Researcher: The starting design is an antibody Fv against a helix-turn-helix domain-containing protein from Nocardia.

Target: MDKATAEARNLISLKTAAALVDVDAKTIRNWIAAGDIVAYRVNGRLLRVERDELLSLIQPASVLEGGAA

Starting design: VH: QVQLQQSGPELEKPGASVKISCKASGYDFTDYGINWVKQSHGKSLEWIGLILPINGYTSYNQKFRGKATLTVDKSSSTAYMDLLSLTSEDSAVYFCARRSEDDPSLGYWGSGTPVTVSS VL: DIELTQSPAIMSASPGEKVTMTCSASSSVSYIHWYQQKSGTSPKRWIYDTSNLASGVPGRFSGSGSGNSYSLTISSVEAEDDATYYCQQQYGFFRTFGSGTKVEIK

Predicted starting complex, target first:
Amino acid sequence: MDKATAEARNLISLKTAAALVDVDAKTIRNWIAAGDIVAYRVNGRLLRVERDELLSLIQPASVLEGGAA
Amino acid sequence: QVQLQQSGPELEKPGASVKISCKASGYDFTDYGINWVKQSHGKSLEWIGLILPINGYTSYNQKFRGKATLTVDKSSSTAYMDLLSLTSEDSAVYFCARRSEDDPSLGYWGSGTPVTVSS
Amino acid sequence: DIELTQSPAIMSASPGEKVTMTCSASSSVSYIHWYQQKSGTSPKRWIYDTSNLASGVPGRFSGSGSGNSYSLTISSVEAEDDATYYCQQQYGFFRTFGSGTKVEIK
Repeated sequence: MDKATAEARNLISLKTAAALVDVDAKTIRNWIAAGDIVAYRVNGRLLRVERDELLSLIQPASVLEGGAA
Repeated sequence: QVQLQQSGPELEKPGASVKISCKASGYDFTDYGINWVKQSHGKSLEWIGLILPINGYTSYNQKFRGKATLTVDKSSSTAYMDLLSLTSEDSAVYFCARRSEDDPSLGYWGSGTPVTVSS
Repeated sequence: DIELTQSPAIMSASPGEKVTMTCSASSSVSYIHWYQQKSGTSPKRWIYDTSNLASGVPGRFSGSGSGNSYSLTISSVEAEDDATYYCQQQYGFFRTFGSGTKVEIK
């Protein structure tokens, strides 16, 4: 997949993904390895994830998270 | 330049609630989470939790579930922490912090909001 | 639930001395960050990813370690190094801070 196509699909770097959801990059790699999100190879080498897929993995709980407990 | 501007000191009675603000500037508010940290009178720092402004996702330290509630207002680039049912153990300085651009360390800190709960 | 234990809790040093403080993790971690906090101020990012100095940190500071044992070293302390130093780790979303090492410069 070329770079222009990856940008149009909103494929982001693992560094950008880690910042967006406030984890280290190793956590992103662990999610990829577990199959929780899909990695895409861009320009033959660079791994990226789709931003919306990442955010769907990290979704708000109910309005009363943990029963506000 | 990234800045986190916190609301001023609070003096409250036991059983009251308080809402602390953290206004972010100098970056796109939805690109980074806001972390909250407690420091009790020269004691160690305790991570309370984080909120992702992009979608409202929260993650809490189990110790603070039911004590703290994190929210954001994207239109004003402001994060909030509500502290409920205050006791003297809640007397502390509370910081908001944002991670660094390239690594998960907390690169940007607010000046802190002192909360004093009178007995 | 990773605990970070810093040692010593308090130390005194004279200008020019080499000081070393440790951060011990209850379980193996990939890296440690360090923060400097002066009395009445916010913590400042000091060393990240174990050994990288944050912008503006003097070259006399260094960080090292792996697994369960990490250290911060000041090769030749100066009066401005009087502060408390905290180590910190992250696992997933959760951040844990160490107990702190207070450095007092005589």

How does it sit?

Modeller: It surrounds the target's D22–D24 loop. D22 takes a hydrogen bond from heavy N35, a salt bridge from light R95 and a backbone hydrogen bond from light Q90. Heavy R99 hydrogen-bonds to the backbone of target A18 and V23, and heavy D102 pairs with K15. Heavy CDR-H2 covers a largely nonpolar patch including L20, V21, L55 and I58, while light CDR-L1 reaches D24 and K26.

All structures and binding outcomes here are computed from modelled interfaces, not measured. Numbering runs sequentially along each chain.

Researcher: The first round combines heavy Y32F and heavy R99L. Is that expected to increase affinity?

Modeller: No, a decrease is expected. Heavy F32 still rests on target A19, and heavy L99 lies against A19 and D22, but leucine's side chain cannot form arginine's hydrogen bonds to the target backbone. That loss is a plausible cause, despite new contacts from light CDR-L3. The start remains the working design.

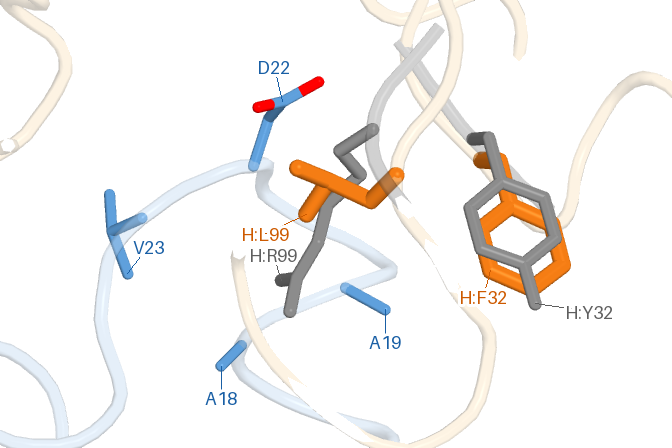
Heavy R99L and Y32F near target A18, A19, D22 and V23, with old side chains gray, new ones orange and target residues blue. These views use one predicted model apiece and draw its polar contacts as dashes; only those that persist from model to model count as bonds in the text.

Researcher: In which direction do heavy D31I and heavy R99Y push predicted binding?

Modeller: Downward. Heavy position 31 only grazes target A19 and L20 either way. Heavy Y99 keeps the hydrogen bond to V23 but not to A18, and heavy D102 loses its salt bridge with K15. That lost charge pair may matter, though neither substitution can be singled out.

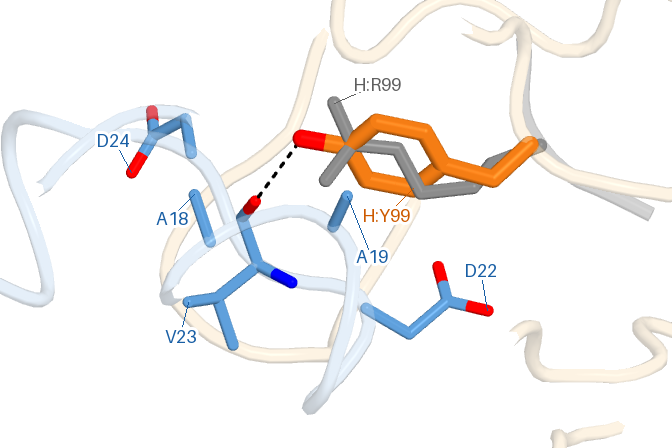
Heavy R99Y beside target A18, A19 and D22–D24.

Researcher: Is heavy G33V with light Y31P worth pursuing?

Modeller: No, it is predicted to bind worse. Heavy V33 presses against target V21 and D22, while heavy Y32, L50 and L52 lose their packing, which suggests crowding where glycine left room. Light P31 also gives up tyrosine's hydrogen bond and packing with D24.

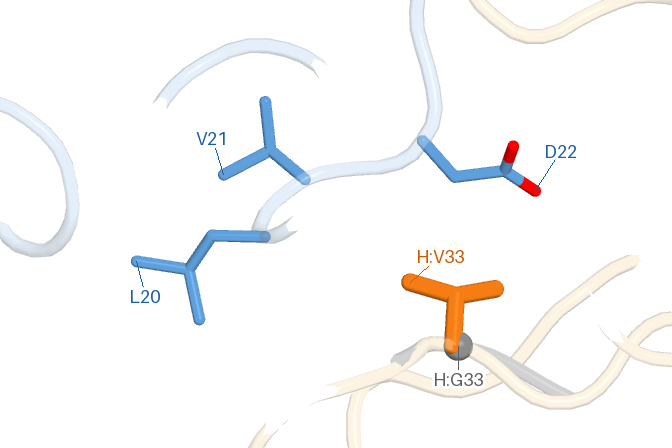
Heavy G33V beside target L20, V21 and D22.

Researcher: Is heavy Y57I with heavy R99Y predicted to be better, worse or the same as the working design?

Modeller: About the same, so it isn't kept. Heavy I57 holds target I58 but lets go of Q59 and P60. Heavy Y99 again hydrogen-bonds to the V23 backbone, and this time the K15 salt bridge survives. Tyrosine can apparently stand in for arginine in some combinations.

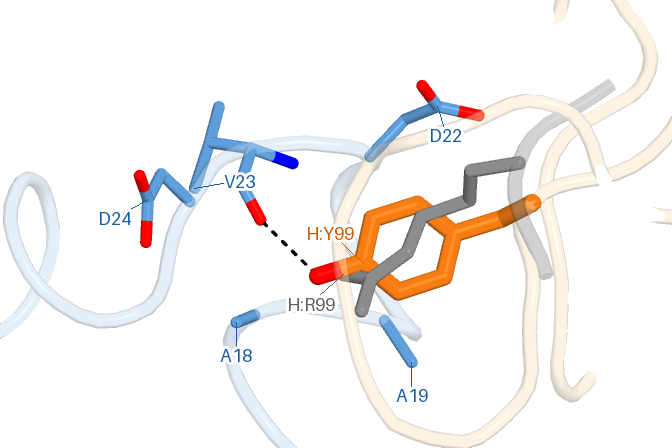
Heavy R99Y with target A18, A19 and D22–D24.

Researcher: Should heavy Y57L and heavy P104A raise affinity?

Modeller: No, little change is expected. Heavy L57 touches only target I58, as isoleucine did, and heavy A104 takes over proline's packing on D24. The tyrosine's reach to Q59 and P60 seems dispensable.

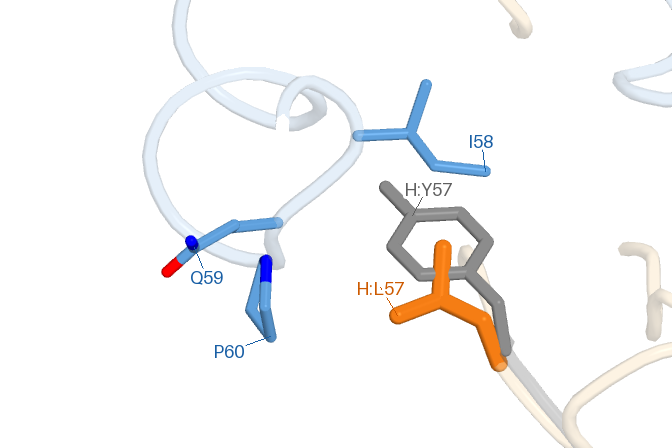
Heavy Y57L near target I58, Q59 and P60, with the old binder laid onto the new pose.

Researcher: Which way does modelled binding move with heavy Y32W and light Q90R?

Modeller: Downward. Heavy W32 stays on target A19. Light R90, in CDR-L3, keeps the hydrogen bond to the D22 backbone and adds a salt bridge with D22 and packing on V23. The contacts don't explain the decline, but they show that an added charge pair is no guarantee of a predicted gain.

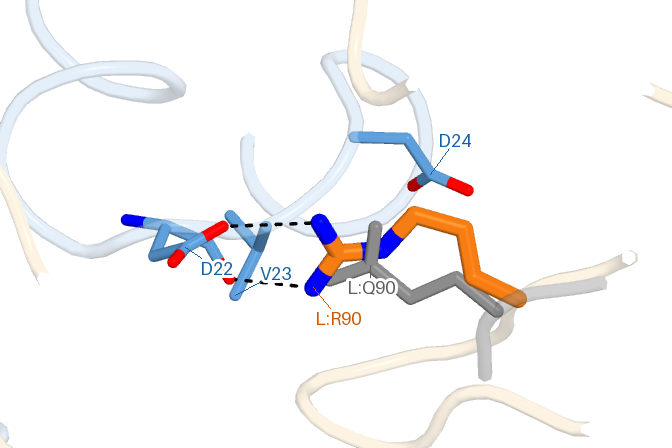
Light Q90R beside target D22, V23 and D24.

Researcher: Do the predictions make heavy Y32H with light Y31F worth pursuing?

Modeller: Not for binding, which is essentially unchanged in the model. Heavy H32 only brushes target A19. Light F31 still lies against D24 but lacks the hydroxyl to hydrogen-bond with it, so that bond appears optional.

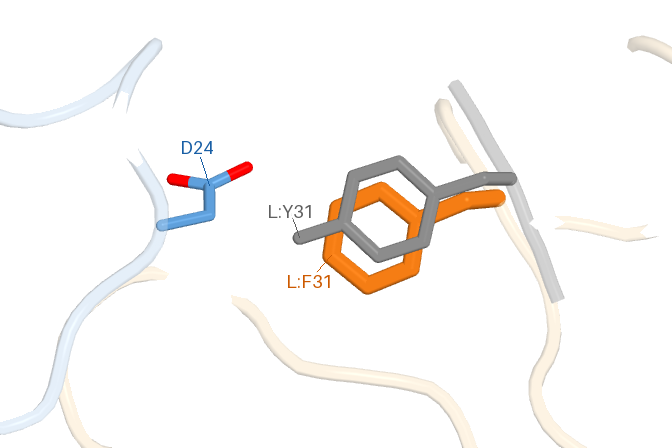
Light Y31F beside target D24.

Researcher: How does heavy R99W with light F93H compare with the working design?

Modeller: It is predicted to be far worse, with no reliable binding pose. Heavy R99 lay against target A19 and D22, and light F93 against the nonpolar V23 and I58. A bulky indole at the former and a polar ring at the latter could each disrupt the fit, but that is inference from the old structure.

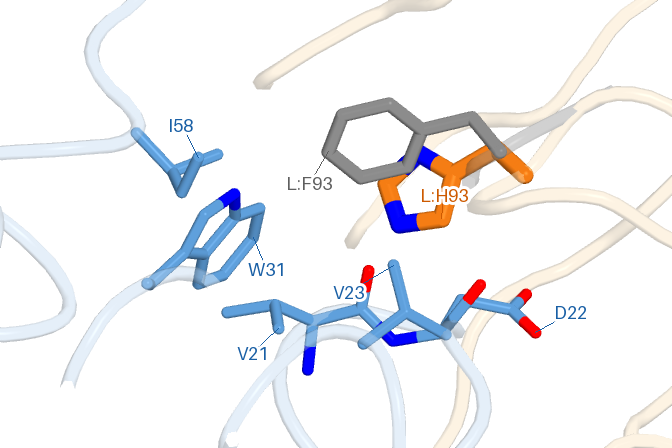
Light F93H near target V21, D22, V23, W31 and I58, with the variant laid onto the earlier design's pose.

Researcher: Are heavy G56I and heavy R99A expected to increase affinity?

Modeller: No, a large decrease is expected. Heavy position 56 hardly meets target P60 before or after. Heavy A99 loses arginine's hydrogen bonds and most of its packing, the binder shifts, and the bonds to K15 and K26 disappear. Alanine is probably too short here, although replacing a loop glycine could also contribute.

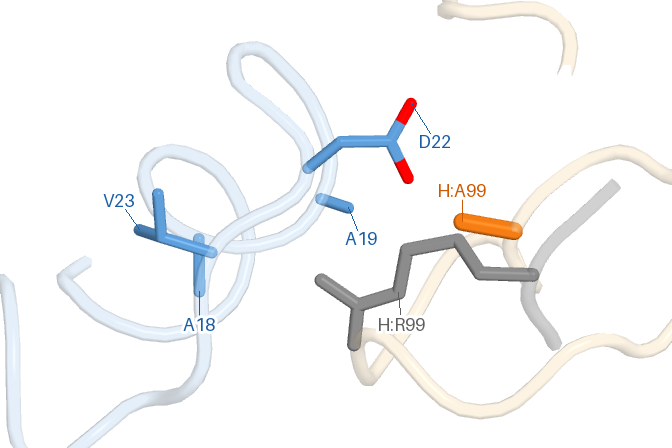
Heavy R99A with target A18, A19, D22 and V23.

Researcher: Where do heavy N35Y and light G92A push predicted binding?

Modeller: Steeply downward, and the model cannot place the binder with confidence. Heavy N35 hydrogen-bonded to target D22, where a tyrosine may simply not fit. Light G92 skimmed D22, V23 and T27, so space could be limited there too.

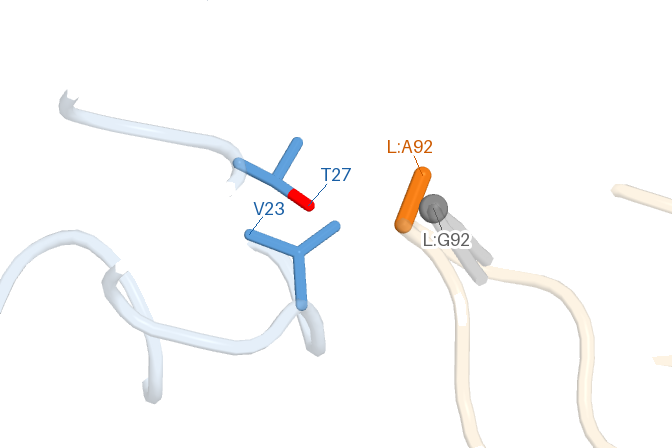
Light G92A near target V23 and T27, with the variant laid onto the earlier design's pose.

Researcher: Is heavy N35Y worth pursuing alongside heavy G56L?

Modeller: No, predicted binding is far worse, again without a dependable pose. N35Y is common to both rounds, which points to a need for a small hydrogen-bond donor beside target D22. Each pairing also replaces a glycine, however, so the evidence isn't conclusive.

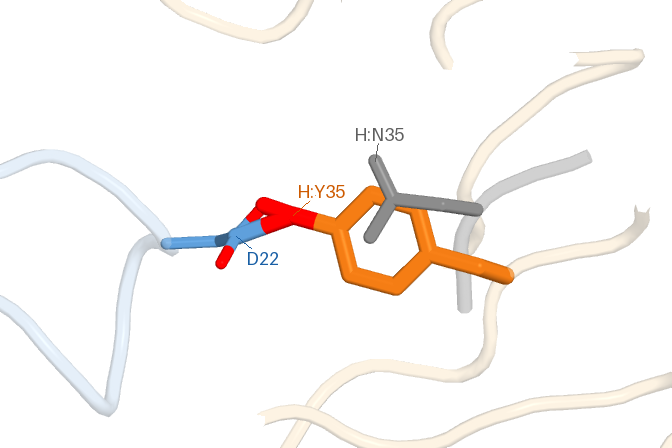
Heavy N35Y and target D22.

Researcher: Is heavy Y57F with light S30D better, worse or the same in the model?

Modeller: Better, and it becomes the working design. Light S30 hydrogen-bonded to target K26, whereas light D30 packs against that lysine and forms a salt bridge with it. Heavy F57 keeps I58 and Q59 but releases P60. Matching the lysine's charge is an attractive explanation, though the substitutions aren't tested apart.

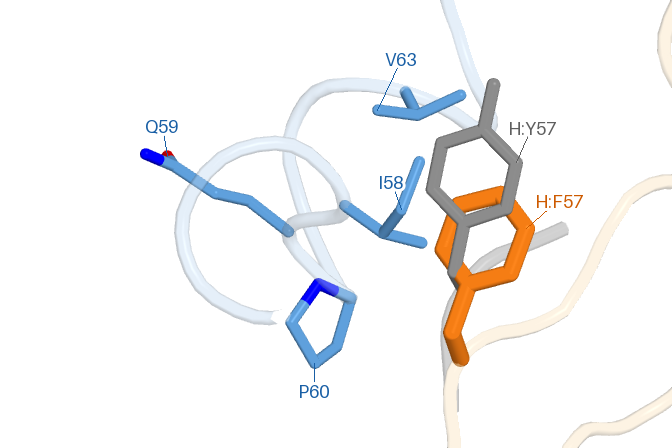
Heavy Y57F near target I58, Q59, P60 and V63.

Researcher: From there, should heavy F57H and light F94S increase affinity?

Modeller: No, it is expected to stay about level. Heavy H57 retains only target I58, the contact shared by every residue tried at that position. Light position 94 has no lasting contact with the target as either phenylalanine or serine.

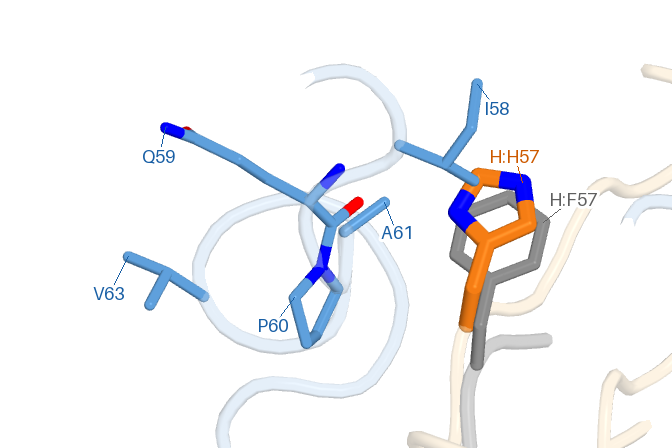
Heavy F57H near target I58–A61 and V63.

Researcher: In which direction do heavy I54V and light Y31S move computed binding?

Modeller: Upward, so both enter the working design. Heavy V54 covers target L20 and L55 just as isoleucine did. Light S31 gives up the tyrosine's hold on D24, while light F93 gains packing on target W31. Smaller side chains may let the interface settle, but light D49 also comes close to the like-charged D24, and the contacts only partly explain the gain.

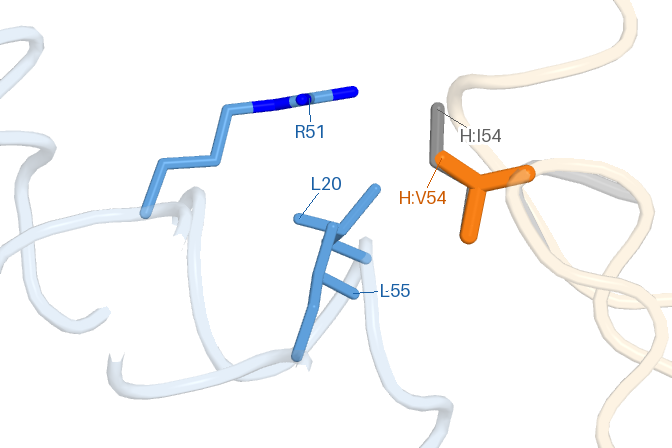
Heavy I54V beside target L20, R51 and L55.

Researcher: Is heavy Y32F with heavy S100H worth pursuing?

Modeller: Not for binding, which is predicted to be much the same. Heavy F32 stays on target A19, and heavy position 100 makes no stable contact before or after. Some packing on A18 and K15 slips. Tolerance of Y32F here strengthens the suspicion that R99L caused the first round's predicted decline.

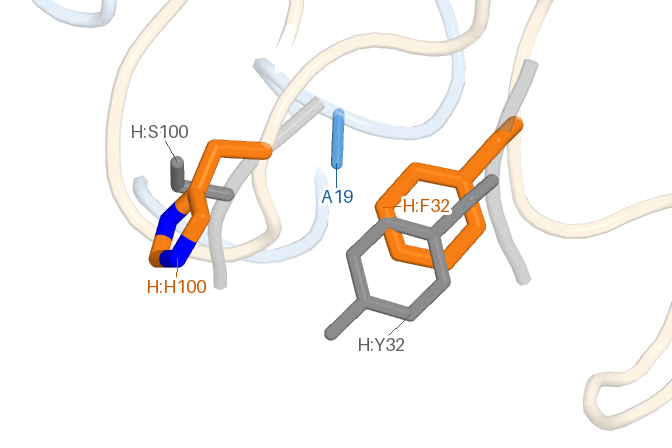
Heavy Y32F and S100H with target A19.

Researcher: Is heavy D103T with light F94I predicted to be better, worse or the same?

Modeller: About the same, so the working design stands. Neither position holds the target, before or after. Heavy R99 merely trades packing on target A18 for a hydrogen bond to its backbone.

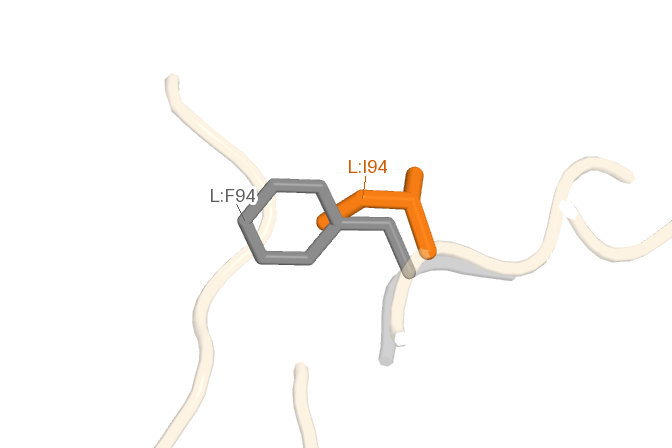
Light F94I, with no target residue close enough to be drawn.

Researcher: Which design comes out best overall?

Modeller: The one carrying heavy I54V and Y57F with light S30D and Y31S. It is predicted to bind better than the start, and its modelled interface is confident.

Final design: VH: QVQLQQSGPELEKPGASVKISCKASGYDFTDYGINWVKQSHGKSLEWIGLILPVNGFTSYNQKFRGKATLTVDKSSSTAYMDLLSLTSEDSAVYFCARRSEDDPSLGYWGSGTPVTVSS VL: DIELTQSPAIMSASPGEKVTMTCSASSSVDSIHWYQQKSGTSPKRWIYDTSNLASGVPGRFSGSGSGNSYSLTISSVEAEDDATYYCQQQYGFFRTFGSGTKVEIK

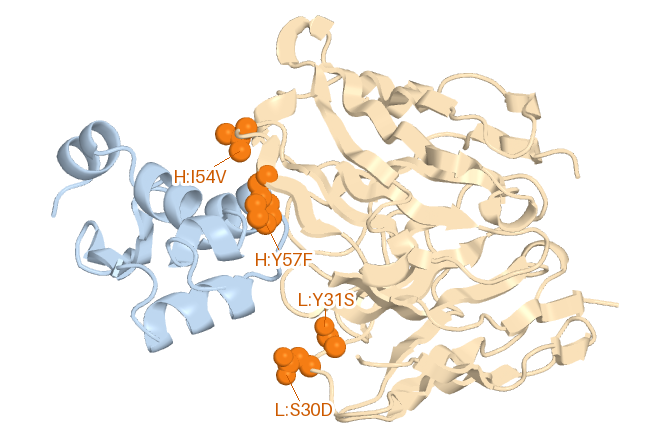
The final complex, with the target pale blue, the binder pale orange and side chains that differ from the start as orange spheres.

Researcher: What does this target want from a binder?

Modeller: The predictions favor keeping the polar network around target D22: heavy N35, light Q90 and light R95. Heavy position 99 seems to need a side chain that both packs and hydrogen-bonds to the V23 backbone, with arginine the safest and tyrosine sometimes tolerated. On the flanks, they favor acidic residues facing the lysines, heavy D102 for K15 and light D30 for K26.

Nonpolar side chains suit the rest: heavy L52 on target V21, heavy V54 on L20 and L55, and light F93 on V23, W31 and I58. Heavy position 57 accepts several side chains that reach I58, and light position 31 can be a small serine.

The predictions argue against added bulk at heavy 33 and 35, against alanine, leucine or tryptophan at heavy 99, and against assuming that another positive charge near D22 will help. Replacing heavy G56, light G92 or light F93 also looks risky. Because substitutions come in pairs throughout, each single-position preference remains an inference.